# Designing a nanobody against a cupin type-2 domain-containing protein

An arginine stands out at this site on the target, a cupin type-2 domain-containing protein. It places a positive charge beside hydrophobic strand residues, with polar loops around them. All structures and outcomes here are computed, so a variant's standing reflects its predicted interface and no measured affinity.

Target sequence: MVKSVIQKLNWNAIPTEQVNPMMVRQMVYGKEIMIVKMSFKDGFEVPWHQHPNEQISQIFKGICRFWLANQSESIDLKAGEILVIPANVAHKALMIGAVEAVDTFSPPRQDWLDGTDNYLKR

Starting nanobody: QWQLVESGGGLVQAGGSLRLSCTASGFTIRIALMGWYRQTAGNEREWVAFITPDGTTNYADSVKGRFTISRDNAKNTVYLQMNSLKPEDTAVYYCAAFPKLPPGADEGKDRYWGQGTPVTVSS

Predicted complex (target, then binder):
């Protein structure tokens, strides 16, 4: 892994990982920040989970419904909308229609880098 | 019991139009994300269109420009206007509801389906 190096990258050249039958992702990261471009099929559900990483989720296509532990109602994100999820706030999500999204994490998701993210593979 | 009942399906010639209706009972659609899906024999159910509570619409690429989803909250009803129908639009069409705060606090129950209305588009 290359760290602290200037890189120009193109999403078309970043390897696509089939995380499960309904989700693919492409990850780009430096030392402090990770961005992940993701595509989901309609109906995919990200189960309840939490992580120490702060997360910013951006939706570019479809609708993503979030439930968050500190909120009494779900929050729907449609194209162009953004949600900031603080560190250690438990959340779950439902993909409504085909969803295209980018998540930003700080620090980078170590469980995604080392493949121990079993909650997505169940 | 919360129910969605579809109507308006039938047989139509290619190039024709149909208007599907979906009426909810037992809950209000006013704050719900509503949508239409369809399923052809031997294939998975696919989404067709969604409409948010504030009226923002989303369409599958295969129907964009031909289908229009709308809602009438006073009648607790969602519509799908299908124009320029093609034989590949032949399917069973299902109404779907995604209520934001389902009554009864059933945390695992966040969507509801109708029984479907068949649409056949003949050449």
């Amino acid at each position: 892994m290359v760290k602290s190096v200037i890189q120009k990258l193109n999403w078309n050249a970043i390897p696509t990982e089939q995380v499960n039958p309904m989700m693919v992702r492409q990850m780009v990261y430096g030392k402090e920040i990770m961005i992940v471009k993701m595509s989901f099929k309609d109906g995919f559900e990200v189960p309840w989970h939490q992580h120490p990483n702060e997360q910013i989720s951006q939706i570019f296509k479809g609708i993503c419904r979030f439930w968050l532990a500190n909120q009494s109602e779900s929050i729907d994100l449609k194209a162009g909308e953004i949600l900031v999820i603080p560190a250690n706030v438990a959340h779950k999500a439902l993909m409504i229609g085909a969803v295209e999204a980018v998540d930003t994490f700080s620090p980078p998701r170590q469980d995604w880098l080392d493949g121990t993210d079993n909650y997505l593979k169940r | 019991q919360w129910q969605l009942v579809e109507s308006g399906g039938g047989l139509v010639q290619a190039g024709g139009s149909l208007r599907l209706s979906c009426t909810a009972s037992g809950f209000t659609i006013r704050i719900a994300l509503m949508g239409w899906y369809r399923q052809t024999a031997g294939n998975e159910r696919e989404w067709v269109a969604f409409i948010t509570p504030d009226g923002t619409t989303n369409y599958a690429d295969s129907v964009k420009g031909r289908f229009t989803i709308s809602r009438d909250n006073a009648k607790n009803t969602v519509y799908l206007q299908m124009n320029s129908l093609k034989p590949e639009d032949t399917a069973v069409y299902y109404c779907a509801a995604f209520p934001k705060l389902p009554p009864g606090a059933d945390e695992g129950k966040d969507r509801y389906w109708g029984q479907g209305t068949p649409v056949t588009v003949s050449s």

Numbering is sequential along each chain, not by an antibody scheme. Binder L33, F50 and F98 cover target I96, while binder F98 and P99 make backbone hydrogen bonds to the arginine, target R65. The binder's framework residues Y37 and W47 meet target D42. Each variant is built on the best design so far, the incumbent, and compared with it.

## The charged edges of the site

We begin with D54->R + L101->N. Binder D54, in CDR2, forms a salt bridge with target K78, while L101 in CDR3 has no stable partner. The variant scores below the starting design and is dropped. It cannot be placed reliably on the target. Repulsion between arginine and K78 is plausible, but the substitutions are not tested separately.

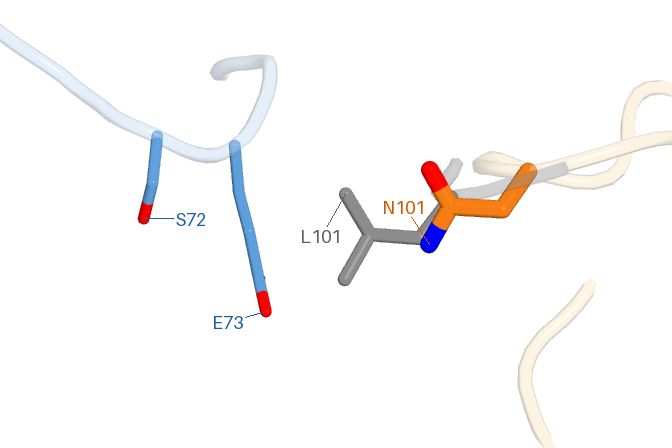
L101->N near target S72 and E73, with the old side chain gray, the new one orange and target residues blue. These views use one predicted model apiece and draw its polar contacts as dashes; only those that persist from model to model count as bonds in the text.

D110->T changes a CDR3 aspartate that rests on target L94, close to the similarly charged target E45. It scores above the starting design and becomes the incumbent. Threonine only grazes L94, so the gain probably comes from relieving charge repulsion.

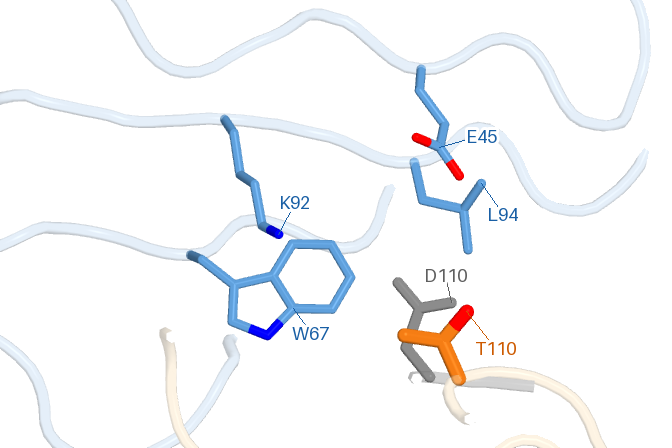
D110->T with target E45, W67, K92 and L94.

## CDR2 and the hydrophobic strands

In P53->T + T56->S + L101->K, binder T56 initially lies against target K78 and hydrogen-bonds to it, L101 brushes target W67, and P53 has no lasting contact. The combination scores above the incumbent and is kept. Serine preserves both interactions with K78, T53 and K101 find no steady partner, and binder F98 gains packing against target L94. A small loop adjustment may help, though no single substitution can be credited.

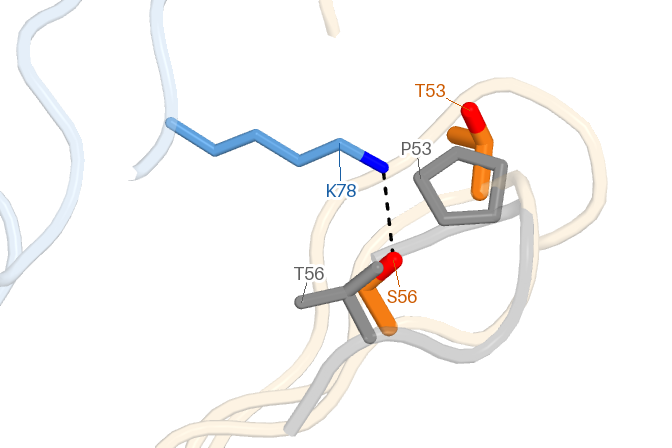
T56->S and P53->T with target K78.

Next comes F50->Y + K100->N. Binder F50 covers target I96 and G97, and binder K100 donates a hydrogen bond to the backbone of target S74. Scoring far below the incumbent, the pair is discarded. No dependable binding arrangement emerges. The added hydroxyl may be awkward in a hydrophobic contact, or asparagine may be too short to reach S74.

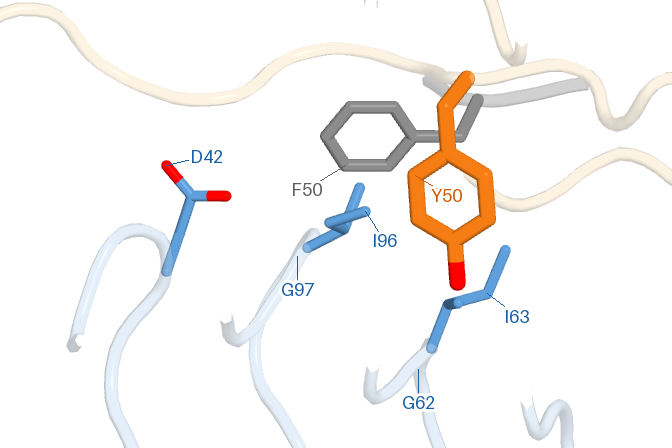
F50->Y with target I63, I96 and G97.

Of the binder residues changed in A32->V + T52->L + A105->S, only T52 steadily touches the target, at I63. This variant scores above the incumbent and replaces it. Leucine spans target I63 and K78, binder F50 also reaches I63, and binder K101 meets target E73. Meanwhile binder S56 and F98 stop packing against K78 and L94, respectively. Fuller hydrophobic cover of I63 is a reasonable explanation, although V32 and S105 could act indirectly.

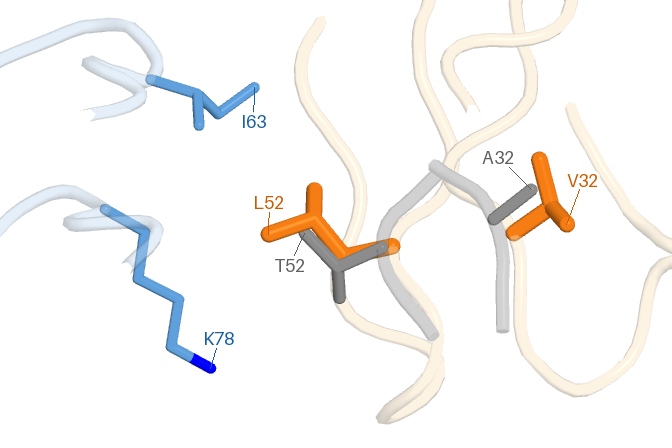
T52->L and A32->V with target I63 and K78.

## CDR3 and the target loop at S74

K100->R + T110->K + R111->P alters the lysine bonded to target S74, the threonine now resting on target L94, and an arginine that skims target D42, G43 and L94. The result scores below the incumbent and is set aside. R100 keeps the hydrogen bond but brings its charge near target R65. K110 and P111 make no stable contact, and binder K101 leaves target E73. Both repulsion and lost packing could contribute.

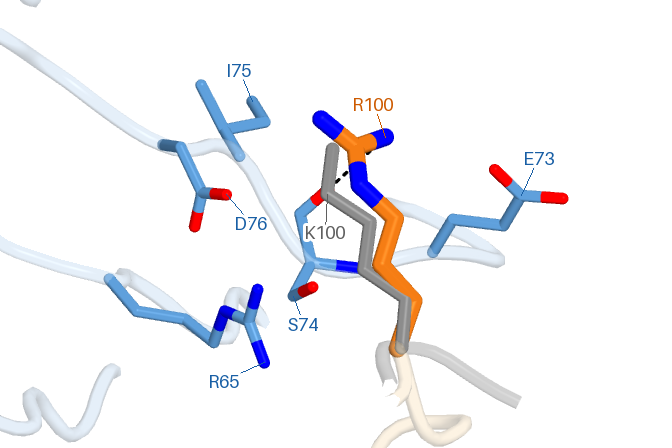
K100->R with target R65, E73, S74 and D76.

K100->F changes only the lysine that bonds to the target's S74 backbone. It scores far below the incumbent, so lysine stays. The ring makes glancing contact with target R65, W67 and S74, and binder K101 again loses E73. Phenylalanine's side chain cannot donate a hydrogen bond, which suggests that this position needs polar chemistry more than bulk.

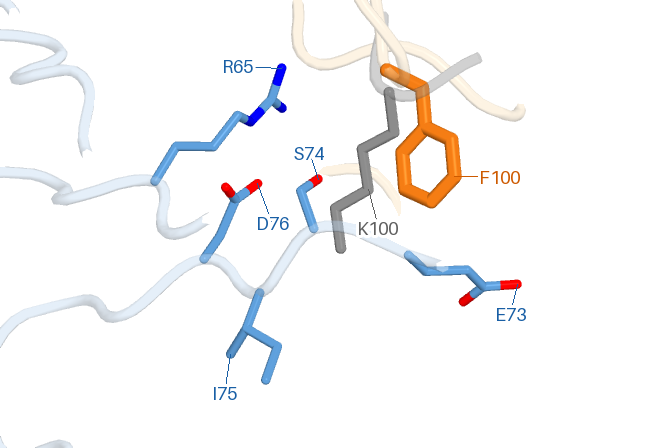
K100->F beside target R65 and the stretch from E73 to D76.

K100->S + D106->P replaces the same partner of S74, along with a binder aspartate that has no steady contact. This pair scores below the incumbent and is not retained. Serine scarcely reaches target R65, W67 and S74, and the K101 contact with E73 disappears. It can donate a hydrogen bond but is probably too short here. The proline's effect is unknown.

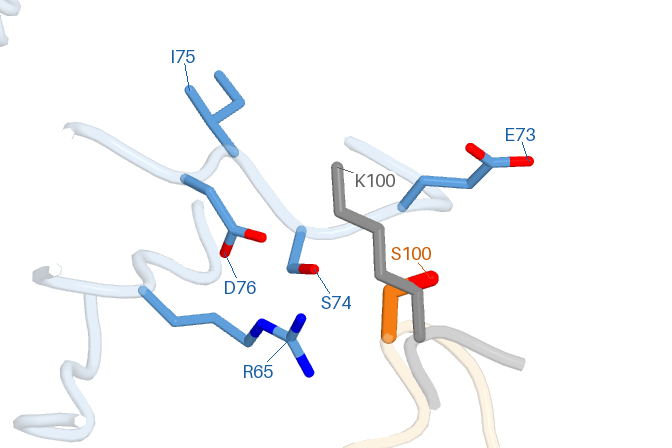
K100->S with target R65, E73 and S74.

G104->K adds a side chain at a CDR3 position with no regular target partner. The variant scores about level with the incumbent, which keeps its glycine. Lysine finds no partner either, consistent with a position outside the interface.

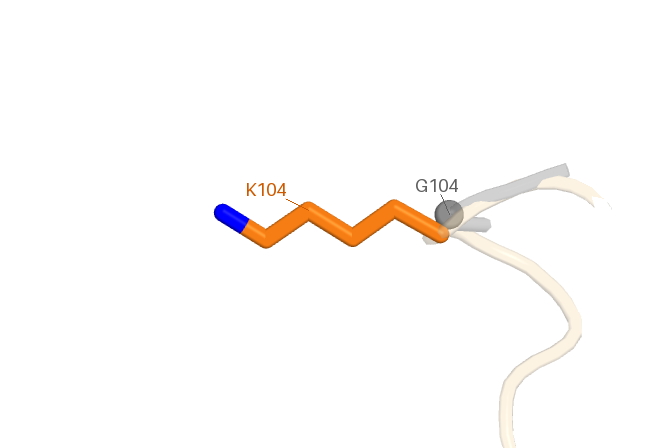
G104->K, with no target residue near enough to draw.

## The flanks at target I63 and L94

In N58->T + T110->Y, binder N58 starts in light contact with target G62 and I63, and T110 lies against target L94. The variant scores above the incumbent, and both substitutions carry forward. T58 packs against target I63 and K78, and Y110 against L94. Binder Y37 gains a hydrogen bond to the backbone of target G97, while binder W47 trades target D42 for K61 and G62. Target K78 loses its salt bridge with binder D54 and its hydrogen bond with S56. The new contacts apparently outweigh those losses, though either substitution could be responsible.

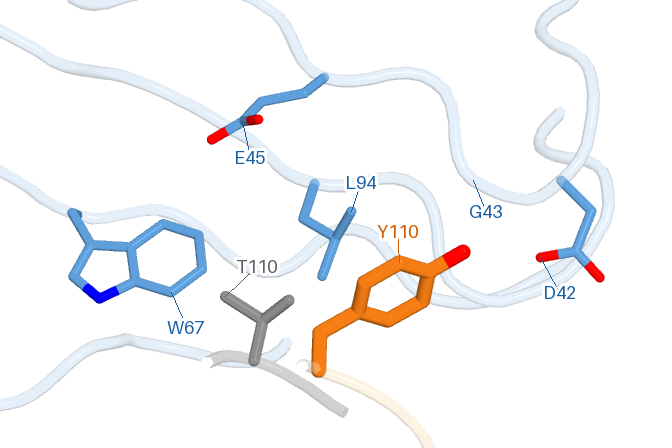
T110->Y with target D42, E45, W67 and L94.

T58->D + K100->Q + Y110->S changes the binder's partners for target I63 and K78, for S74, and for L94, respectively. It scores far below the incumbent and is rejected. All three new side chains make only faint contact. Binder Y37 and W47 lose their hydrogen bonds to the backbone of target G97 and A98, and W47 leaves G62, although binder P103 gains target W67. The cost probably comes from loosening several regions together.

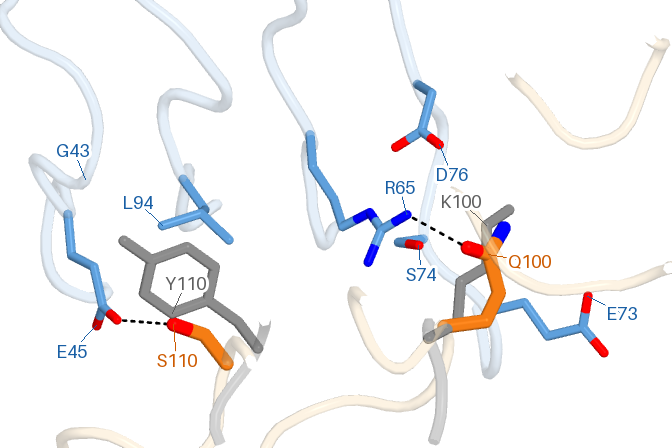
K100->Q and Y110->S with target E45, R65, S74 and L94.

With L52->V + K100->L, we change the binder leucine spanning target I63 and K78 and the lysine bonded to target S74. The incumbent stays, as the variant scores far below it. Valine keeps only I63, and L100 merely brushes target R65, S74 and D76, while binder W47 gains packing against target A98. The missing hydrogen bond is a likely cause, perhaps compounded by valine's shorter reach.

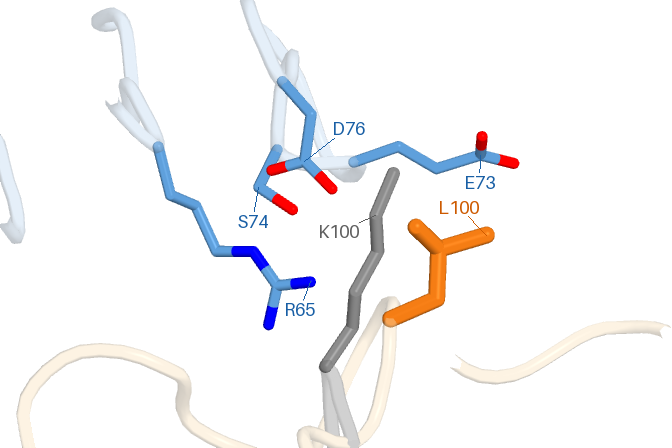
K100->L with target R65, E73, S74 and D76.

L52->R + K100->R puts arginine at those same contacts, one with I63 and K78 and the other with S74. This too scores far below the incumbent and is dropped. Its placement is too uncertain to assign contacts, but positive charge beside target K78 and R65 may be unfavorable.

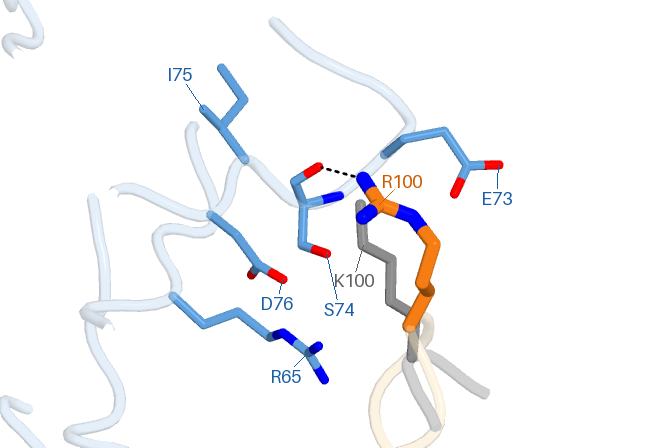
K100->R beside target R65, S74, I75 and D76.

## The surface around target I96 and R65

In L52->T + S56->T + F98->R, binder L52 initially touches target I63 and K78, and S56 touches K78. Binder F98 covers target I96 and has a backbone hydrogen bond to R65. The variant scores far below the incumbent and goes no further. R98 keeps both contacts but sets its charge near R65, and the binder shifts. T52 retains its packing, and K78 regains polar links to binder T56 and D54. Binder Y37 loses its D42 packing and G97 bond, while W47 trades target K61 for D42 and A98. Since both threonines occur in the starting design, repulsion at R65 is the leading, unproven explanation.

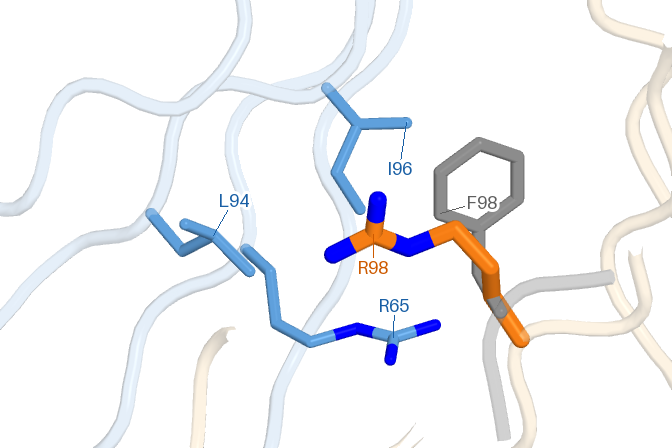
F98->R with target R65, L94 and I96.

L33->D + F50->L + P99->Q replaces binder L33 and F50, which cover target I63 and I96 (F50 also meets G97), and P99, whose backbone bonds to target R65. It scores far below the incumbent and is discarded. No trustworthy complex is predicted. Burying aspartate against isoleucines should be costly, though losing the aromatic ring or proline's rigidity may also matter.

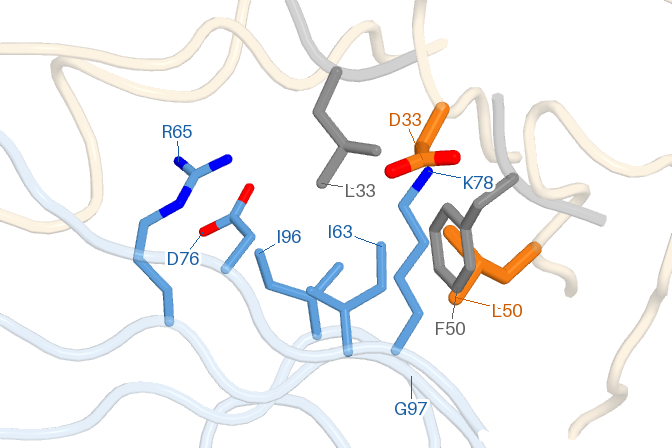
L33->D and F50->L with target I63, R65, I96 and G97.

S56->T + F98->R + K100->F alters the binder's contacts with target K78, with I96 and R65, and with S74. The combination scores far below the incumbent, which remains in place. The variant has no well-defined position on the target. K100->F is damaging alone and could suffice, while R98 may add repulsion.

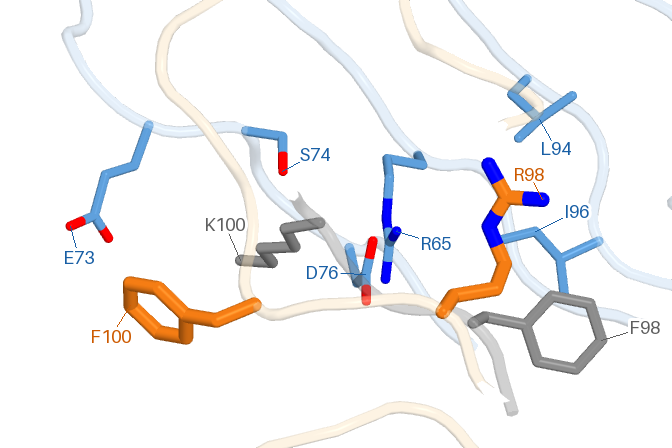
K100->F and F98->R with target R65, S74 and I96.

## The whole interface

The best design carries A32->V + T52->L + P53->T + T56->S + N58->T + L101->K + A105->S + D110->Y. It scores far above the start, and its confidently predicted interface includes salt bridges from binder D61 to target K61 and from binder R111 to target D42.

Final nanobody: QWQLVESGGGLVQAGGSLRLSCTASGFTIRIVLMGWYRQTAGNEREWVAFILTDGSTTYADSVKGRFTISRDNAKNTVYLQMNSLKPEDTAVYYCAAFPKKPPGSDEGKYRYWGQGTPVTVSS

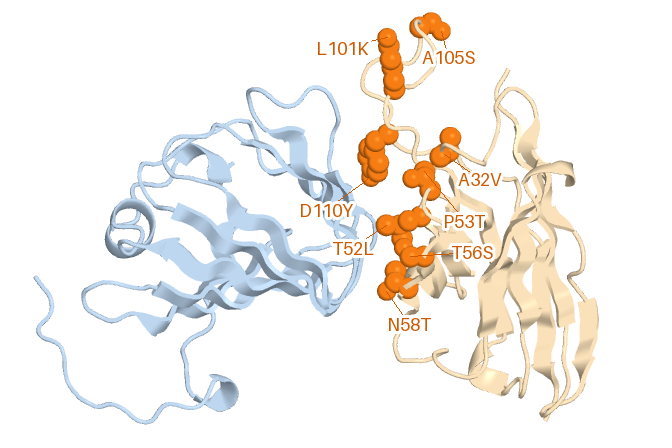
The final complex, with the target pale blue, the binder pale orange and side chains that differ from the start as orange spheres.

The predictions favor hydrophobic cover of target I63 and I96 by binder L33, F50 and F98, extended toward target K78 by L52 and T58. Binder Y37 and W47 add aromatic packing and hydrogen bonds around target D42, G97 and A98, while the backbone of F98 and P99 holds target R65. At binder position 100 they favor lysine, a long, flexible donor that reaches the target's S74 backbone: every variant replacing it scores below its incumbent. At binder position 110 they favor an uncharged residue against target L94, with tyrosine in the best design.

They disfavor negative charge near target E45 and a hydrophobic ring in place of binder K100. Less certainly, because the evidence comes from combined substitutions, they also disfavor acidic residues on the isoleucine patch and arginines crowding target R65 or K78.